# Antibody contacts on a DUF2283 domain-containing protein

The surface covered by this antibody Fv consists of β-strands and adjoining loops, where hydrophobic side chains lie among mostly acidic charged groups. It belongs to a DUF2283 domain-containing protein from Halobacteroidaceae. All structures and binding outcomes described here are computed, not measured.

Target sequence: MMEIEFKVKVTYDQEADLGYIYLAEICEGEVEYSIKVEDKVLDFDGEGRLLGIEFLDGKAGLPKSLISKLEGEK

Starting design: VH: EVKLVESGGGLVQPGGSLRLACATSGFTFEDYVMSWVRQPPGKALEWLGFINSKANGETTEYSASVKGRFTISRDNSQSSLYLQMNTLRAEDSATYYCARYGPGPNSTILYWGQGTLVTVSA VL: DIVMTQSPSSLAVSAGEKVTMNCKSSQSLSNKGKSVNYLAWYQQKPGQSPKLLIYWADNRLSGVPDRFTGSGSGTDFALTISSVQAEDLAVYYCKQFRKGDTFGGGTKLEIK

The predicted pose of the binder on its target:
Amino acid sequence: MMEIEFKVKVTYDQEADLGYIYLAEICEGEVEYSIKVEDKVLDFDGEGRLLGIEFLDGKAGLPKSLISKLEGEK
Amino acid sequence: EVKLVESGGGLVQPGGSLRLACATSGFTFEDYVMSWVRQPPGKALEWLGFINSKANGETTEYSASVKGRFTISRDNSQSSLYLQMNTLRAEDSATYYCARYGPGPNSTILYWGQGTLVTVSA
Amino acid sequence: DIVMTQSPSSLAVSAGEKVTMNCKSSQSLSNKGKSVNYLAWYQQKPGQSPKLLIYWADNRLSGVPDRFTGSGSGTDFALTISSVQAEDLAVYYCKQFRKGDTFGGGTKLEIK
């Protein structure tokens, strides 16, 4: 079993309750298409690789551990 | 609290130049796409262009109406956005708004400043 | 360039009435999966800056009253206010964000 850890950038706009998780560095124009699943928008490159996830209902949709860290970082 | 405050508006003669500034606070400025939008008195909103985040190379895009005459720039160390307007015309008279996009790479305008008035008149 | 056309240009209704305003794009605002639409709705009250109401065609932002509903897909979109309140007096703009950004011409809502 291979296990790795890496850091991801998470942004959260508290007033609008919108969040984004970058699973990679995303270059201009790299997002080729997106798929909305309920309150989340998944962004893909032209090869179908998942680049990041937008959270349209951040408090309800973001993992609880991330919400705690984002609110504590204020 | 996200704050966007425009300045630099005023009266200018046709053919003149003017530089608008937008001072920002309450967010990590370099991480966000920023934009200018104008609104002539009593008229519709018109998007002018954007400048990308630092991570995406601060690339710019402009509407056809201002391309070649207006330049959007940013100073991430001062958390400030700028609009350089050259070869101004009467039809450029408007309130100019500074705007910040939401999080993520394909977001849209989420926050707006109060606007600064530009009047181009002989 | 994507052209955005709003209709009607203005309308007046009584408080409590239902209002629907329309927004049409010259090109599809959906993508390959057709599950997203790059369309936003903004409200601009007299003397104020615009505010984002609806994101991704049908997602109300936090704090936007339930009476506002965005709908539609592809090239045809609508904003519906189920029971208009006096404070809804505003100009409403749609905006595409699929390729650059383009506002529609606006729909002015007046309350009789």

Numbering runs sequentially along each chain and follows no antibody convention. Initially, the heavy-chain CDR-H3 loop covers target Asp13, Leu18, Tyr20 and their neighbours, while light-chain residues meet the target strand from Tyr33 to Lys36 and the patch around Glu54 and Leu56. Each trial mutates the incumbent, the best design so far, and is compared with it.

## 1. Light-chain S62K

Light-chain Ser62, in CDR-L2, grazes target Glu15, Ala16 and Asp17. Lysine is predicted to be tolerated, without displacing the incumbent. It rests against target Asp17 but also approaches target Lys59, so attraction and repulsion may cancel. Heavy-chain Gly104 loses its backbone hydrogen bond to target Tyr22.

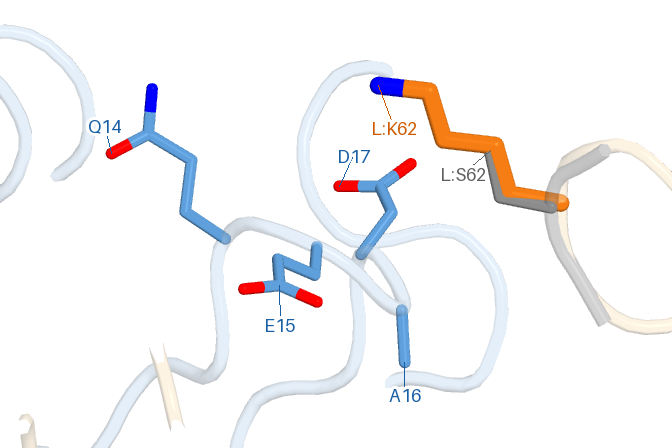
Light-chain S62K, with the old side chain gray, the new one orange and target Gln14 to Asp17 blue. Throughout, dashed lines are the polar contacts of just the one model drawn; only those that persist from model to model count as bonds in the text.

## 2. Heavy-chain Y111Q

In CDR-H3, heavy-chain Tyr111 hydrogen-bonds to target Asp13 and lies against both Asp13 and Glu15. The glutamine variant scores level with the incumbent and is not retained. The hydrogen bond survives without the ring's packing, suggesting that an aromatic group is dispensable here.

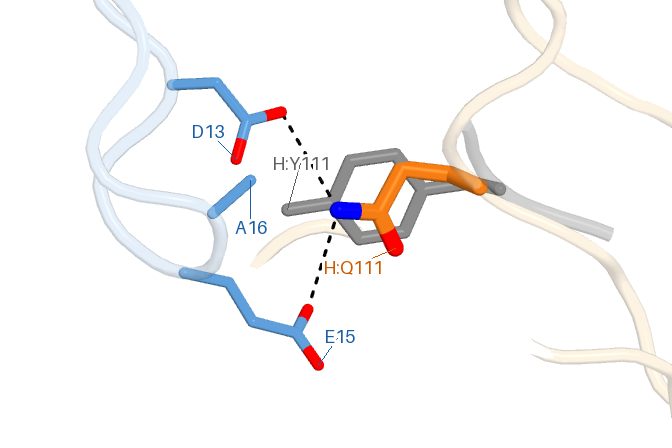
Heavy-chain Y111Q beside target Asp13, Glu15 and Ala16.

## 3. Light-chain N31K

Light-chain Asn31, in CDR-L1, sits against target Tyr33. The predicted effect of lysine is neutral, and the incumbent stands. The new side chain only skims target Glu32 and Tyr33, while light-chain Lys32 gains packing against Glu32, perhaps in compensation.

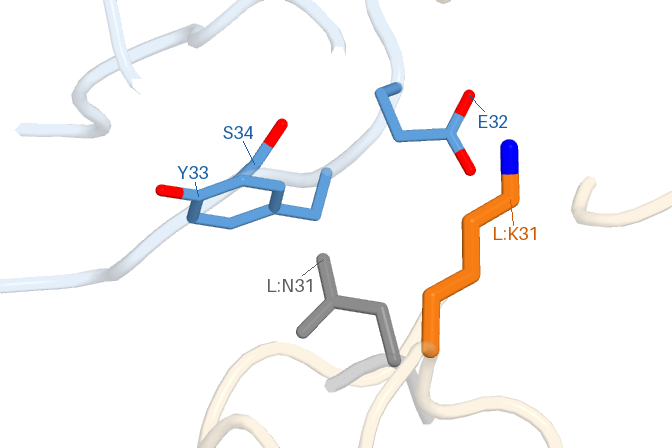
Light-chain N31K with target Glu32, Tyr33 and Ser34.

## 4. Heavy-chain Y32K

Heavy-chain Tyr32, in CDR-H1, has marginal contact with target Thr11. Lysine is predicted to be tolerated but is not adopted. It finds no stable partner, and the heavy-chain Asp31 salt bridge to target Lys9 and Gly104 hydrogen bond to target Tyr22 both disappear. Neither therefore seems essential.

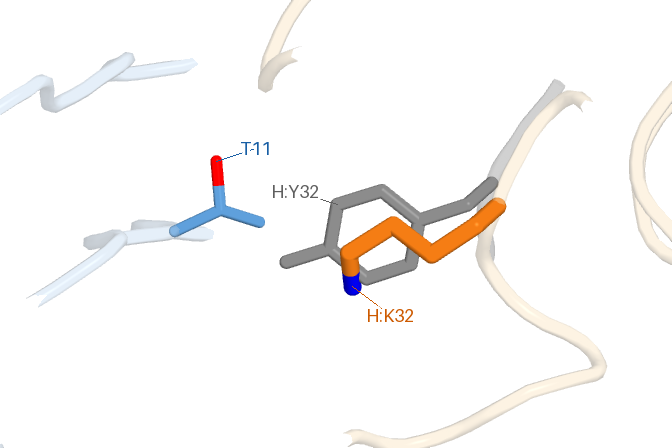
Heavy-chain Y32K near target Thr11.

## 5. Heavy-chain T59V

Heavy-chain Thr59, in CDR-H2, hydrogen-bonds to target Glu28. With valine, similar in shape but lacking the hydroxyl, the design scores alongside the incumbent, which remains. Packing against Glu28 replaces the bond, implying that it contributes little. Heavy-chain Gly104 again loses its bond to target Tyr22.

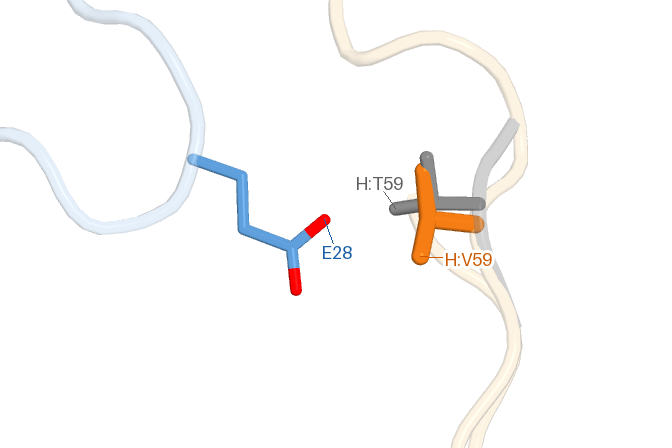
Heavy-chain T59V beside target Glu28.

## 6. Light-chain L61I

Light-chain Leu61, in CDR-L2, lightly brushes target Ala16. Isoleucine makes no appreciable predicted difference and is not kept. It settles against target Leu18, but rearranging the branches of a hydrophobic side chain probably buries little extra surface.

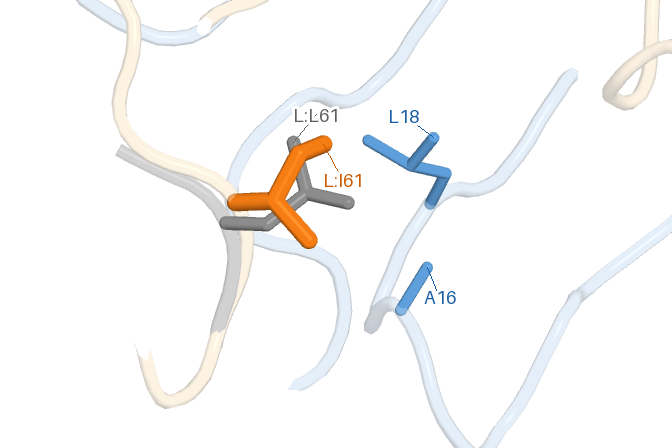
Light-chain L61I with target Ala16 and Leu18.

## 7. Heavy-chain L110G and light-chain V36P/D58E

Heavy-chain Leu110 (CDR-H3) covers target Ala16 and Leu18. Light-chain Val36 (CDR-L1) lies along target Ser34 to Lys36, and light-chain Asp58 (CDR-L2) forms a salt bridge with that lysine. The combined variant scores far below the incumbent.

The proline preserves valine's contacts, but the glycine has no steady partner and the glutamate scarcely reaches target Lys36. Lost hydrophobic packing and the broken salt bridge plausibly outweigh new CDR-L1 hydrogen bonds to the target backbone, although the mutations cannot be judged separately.

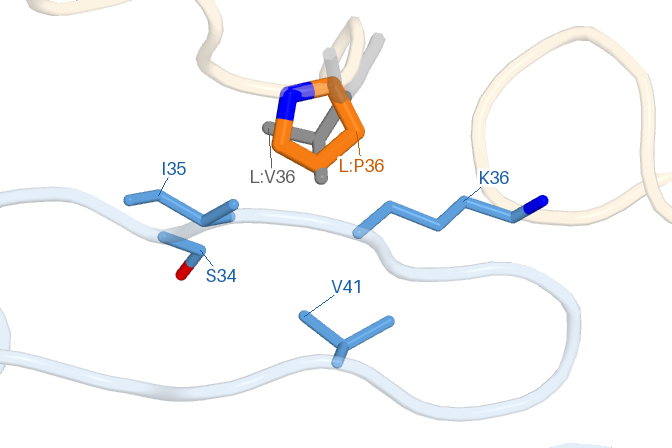
Light-chain V36P with target Ser34, Ile35, Lys36 and Val41.

## 8. Light-chain K34D

Light-chain Lys34, in CDR-L1, has no persistent contact with the target. Reversing its charge is predicted to be advantageous, and the variant becomes the incumbent.

The aspartate packs against target Tyr33 and hydrogen-bonds to the backbone of target Ser34. Light-chain Ser35 adds a backbone-to-backbone bond with the same serine, while light-chain Asn31 leaves Tyr33. The gain probably reflects closer pairing of the loop with this strand, where backbone groups offer regularly placed hydrogen-bond partners.

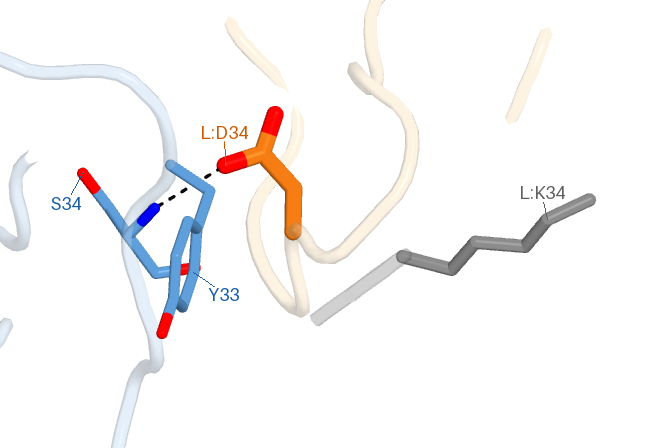
Light-chain K34D at target Tyr33 and Ser34, with the old binder superimposed on the new pose.

## 9. Heavy-chain N52Y/Y111H and light-chain L61G

Heavy-chain Asn52 (CDR-H2) grazes target Glu28, heavy-chain Tyr111 engages target Asp13 and Glu15, and light-chain Leu61 now rests on target Ala16 and Leu18. Together the mutations have a neutral predicted effect and are set aside. The new tyrosine packs against Glu28, histidine preserves the contacts of Tyr111, and glycine loses those of Leu61. Gains and losses may balance.

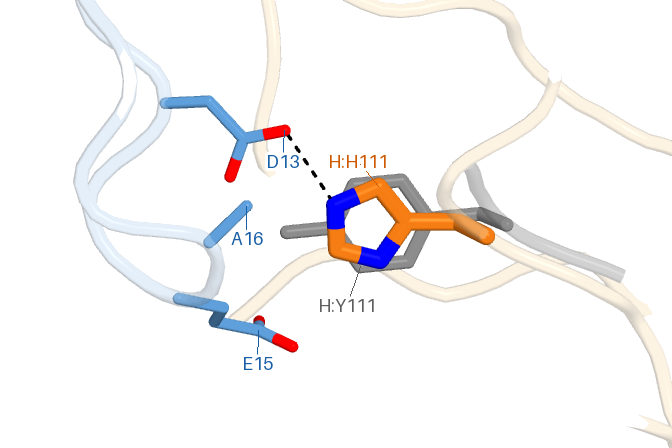
Heavy-chain Y111H beside target Asp13, Glu15 and Ala16.

## 10. Light-chain N31K

With light-chain K34D in place, light-chain Asn31 only brushes target Glu32. Lysine again scores about level, leaving the incumbent unchanged. It now hydrogen-bonds to the backbone of Glu32, but the cost of ordering a flexible side chain may absorb any benefit.

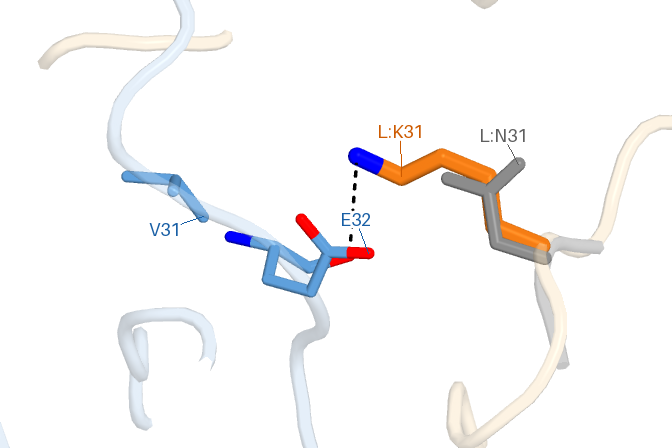
Light-chain N31K near target Val31 and Glu32.

## 11. Heavy-chain P103V/G104Y and light-chain D34A

In CDR-H3, heavy-chain Pro103 contacts target Leu18, and the heavy-chain Gly104 backbone bonds to target Tyr22. Light-chain Asp34 engages target Tyr33 and Ser34. The predicted effect of replacing all three is negative.

The valine meets target Thr11 and takes over the Tyr22 bond, while the tyrosine reaches target Leu18, Tyr20, Glu54 and Leu56 and bonds to the Phe55 backbone. Alanine touches target Ser34, but the hydrogen bonds gained in trial 8 vanish. That loss may outweigh the added packing, though altered CDR-H3 geometry could also contribute.

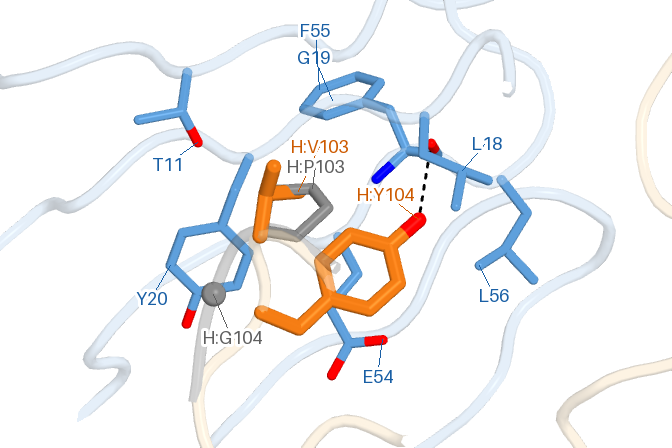
Heavy-chain P103V/G104Y among target Thr11, Leu18, Tyr20 and Glu54 to Leu56.

## 12. Heavy-chain Y111R and light-chain V36H/D58P

Heavy-chain Tyr111 contacts target Asp13 and Glu15, while light-chain Val36 and Asp58 meet target Lys36 through packing and a salt bridge, respectively. This combination is predicted to be damaging.

Arginine forms salt bridges with both target acids and histidine stays against Lys36, but proline makes no lasting contact. Losing the Lys36 salt bridge is one plausible cause, alongside lost heavy-chain contacts with target Tyr22, Ile26 and Glu28.

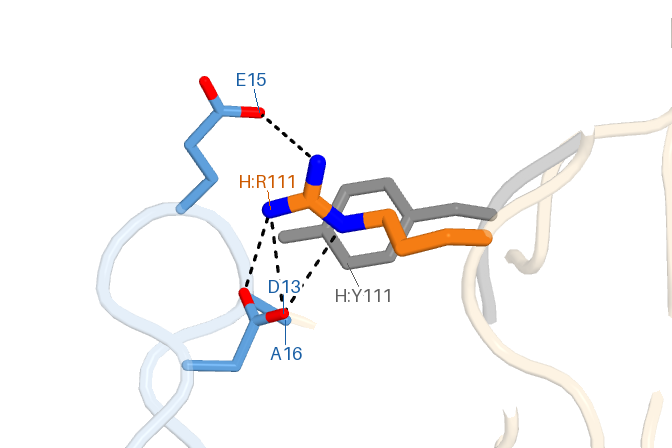
Heavy-chain Y111R with target Asp13, Glu15 and Ala16.

## 13. Light-chain N59W

Light-chain Asn59, in CDR-L2, rests against target Leu56. The tryptophan variant scores above the incumbent and replaces it.

The indole spreads across target Lys36, Asp39, Leu56 and Asp57, and the residue hydrogen-bonds to the Leu56 backbone. Tryptophan probably suits this patch because it can cover both the leucine and the carbon portions of charged side chains while still offering a hydrogen-bond donor.

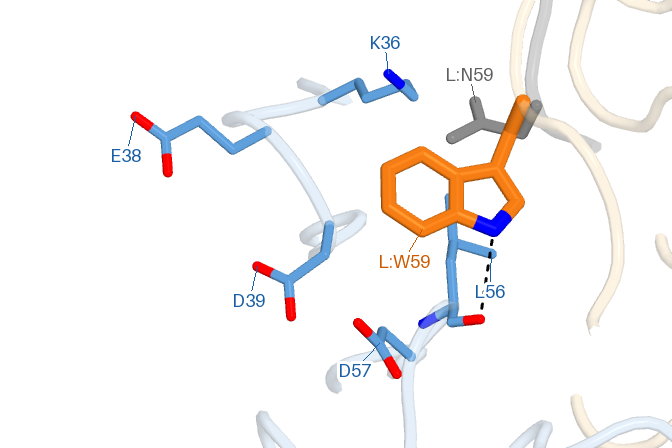
Light-chain N59W among target Lys36, Glu38, Asp39, Leu56 and Asp57.

## 14. Light-chain Y38A

Light-chain Tyr38, in CDR-L1, makes only glancing contact with target Ser34. Truncation to alanine is predicted to be tolerated but is not carried forward. No steady contact remains, which suggests that the ring adds little to the interface.

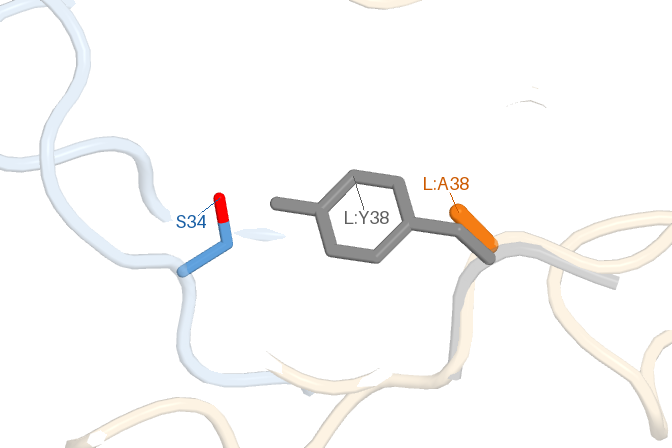
Light-chain Y38A near target Ser34.

## 15. Heavy-chain P103L and light-chain N31K/K32P

Heavy-chain Pro103 sits on target Leu18, while light-chain Asn31 and Lys32, in CDR-L1, skim target Glu32 and Tyr33, respectively. The predicted effect is positive, and all three mutations enter the incumbent.

Leucine extends over target Thr11, Tyr12, Asp13, Leu18 and Gly19. The new lysine bonds to the target Glu32 backbone, the new proline remains peripheral, and heavy-chain Thr59 loses its bond to target Glu28. Broader packing by leucine is an attractive explanation, since N31K alone is neutral in earlier backgrounds, but proline might also stiffen CDR-L1 and no variant separates these effects.

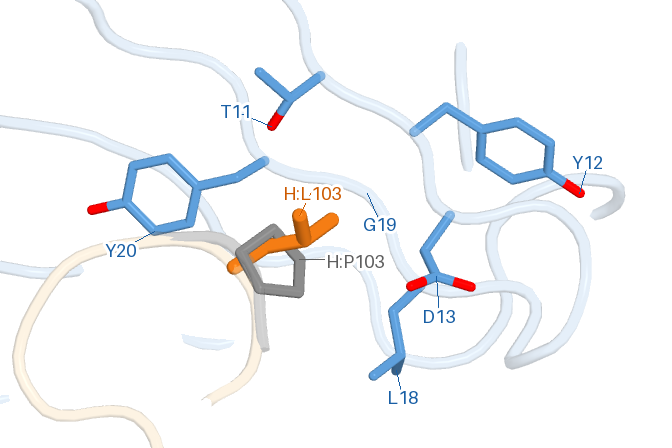
Heavy-chain P103L with target Thr11 to Asp13 and Leu18 to Tyr20.

## 16. Heavy-chain T59Y and light-chain V36L/D58E

Heavy-chain Thr59 now only grazes target Glu28. Light-chain Val36 lies against target Ser34 and Lys36, and light-chain Asp58 pairs with that lysine. Enlarging all three gives a design that scores below the incumbent.

Tyrosine remains marginal, leucine additionally reaches target Val41, and glutamate keeps the salt bridge. However, light-chain Trp59 loses contact with target Lys36, and light-chain Lys31 loses its hydrogen bond. Crowding around Lys36 may be responsible, and the salt bridge alone appears insufficient.

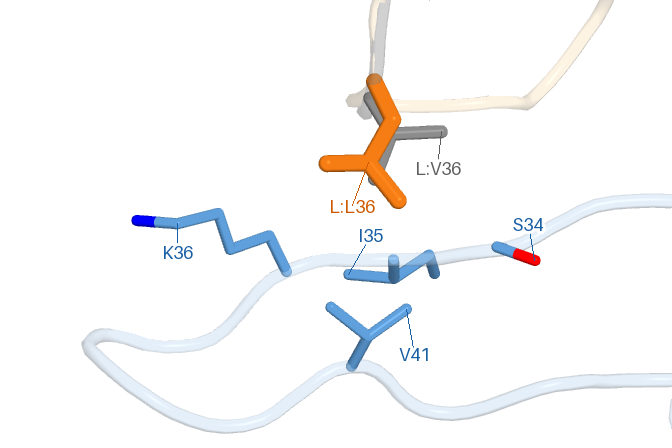
Light-chain V36L beside target Ser34, Ile35, Lys36 and Val41.

## 17. Heavy-chain L110R

Heavy-chain Leu110 covers the nonpolar side chains of target Ala16 and Leu18. Arginine here is predicted to be damaging. It retains Ala16 and forms a salt bridge with target Asp13, but gives up Leu18. Heavy-chain contacts with target Glu15 are also lost, as is the packing of light-chain Trp59 against target Lys36. The added charge pair apparently cannot replace the hydrophobic fit.

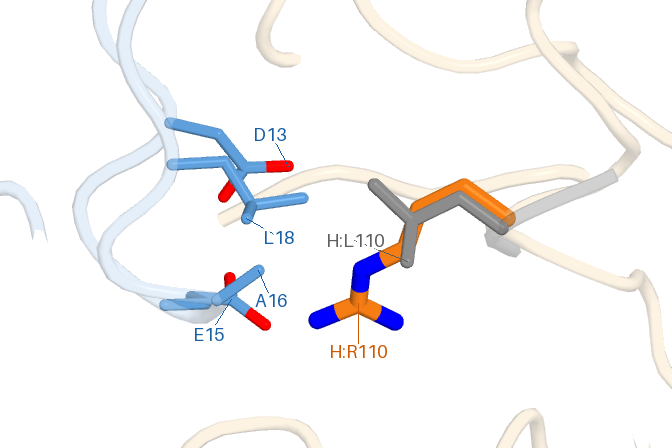
Heavy-chain L110R with target Asp13, Glu15, Ala16 and Leu18.

## The resulting design and the target's preferences

The best design comes from trial 15 and carries heavy-chain P103L with light-chain N31K/K32P/K34D/N59W. It scores far above the starting design, and its interface is predicted with confidence.

Final design: VH: EVKLVESGGGLVQPGGSLRLACATSGFTFEDYVMSWVRQPPGKALEWLGFINSKANGETTEYSASVKGRFTISRDNSQSSLYLQMNTLRAEDSATYYCARYGLGPNSTILYWGQGTLVTVSA VL: DIVMTQSPSSLAVSAGEKVTMNCKSSQSLSKPGDSVNYLAWYQQKPGQSPKLLIYWADWRLSGVPDRFTGSGSGTDFALTISSVQAEDLAVYYCKQFRKGDTFGGGTKLEIK

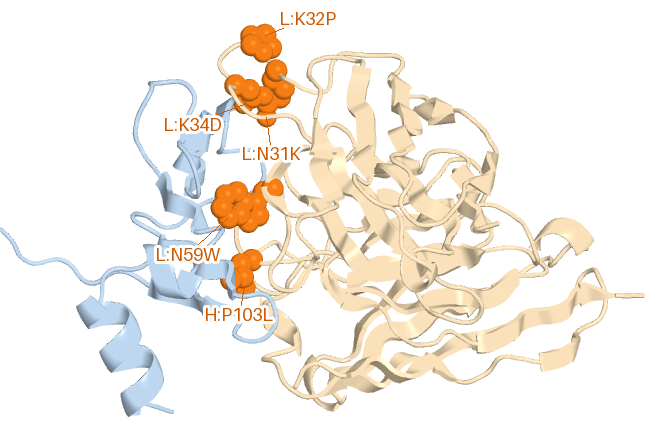
The final complex, with the target pale blue, the binder pale orange and side chains that differ from the start as orange spheres.

On the heavy-chain side, the predictions favor aliphatic packing around target Leu18, from leucine at position 110 and, less certainly, at 103. Heavy-chain Pro105 covers target Tyr20, Ile26 and Val31, and heavy-chain Arg100 pairs with target Asp13, although neither is tested by mutation. Heavy-chain position 111 accepts tyrosine, glutamine or, in combination, histidine, each hydrogen-bonding to Asp13.

On the light-chain side, the clearest preferences are aspartate at position 34, which bonds to the target backbone at Ser34, and tryptophan at 59, which covers the patch around target Leu56. The unmutated light-chain Tyr55 and Trp56 add aromatic packing and hydrogen bonds to target Glu54. Compact light-chain Val36 and Asp58 appear to suit target Lys36: every variant replacing them scores lower, though they always change together and alongside a heavy-chain mutation.

The predictions argue against disturbing that pair, trading heavy-chain Leu110 for a charge, or giving up the CDR-L1 hydrogen bonds to the target strand. Despite the acidic surface, no single mutation to lysine or arginine improves predicted binding. The favored binder combines close packing with hydrogen bonds to the target's backbone.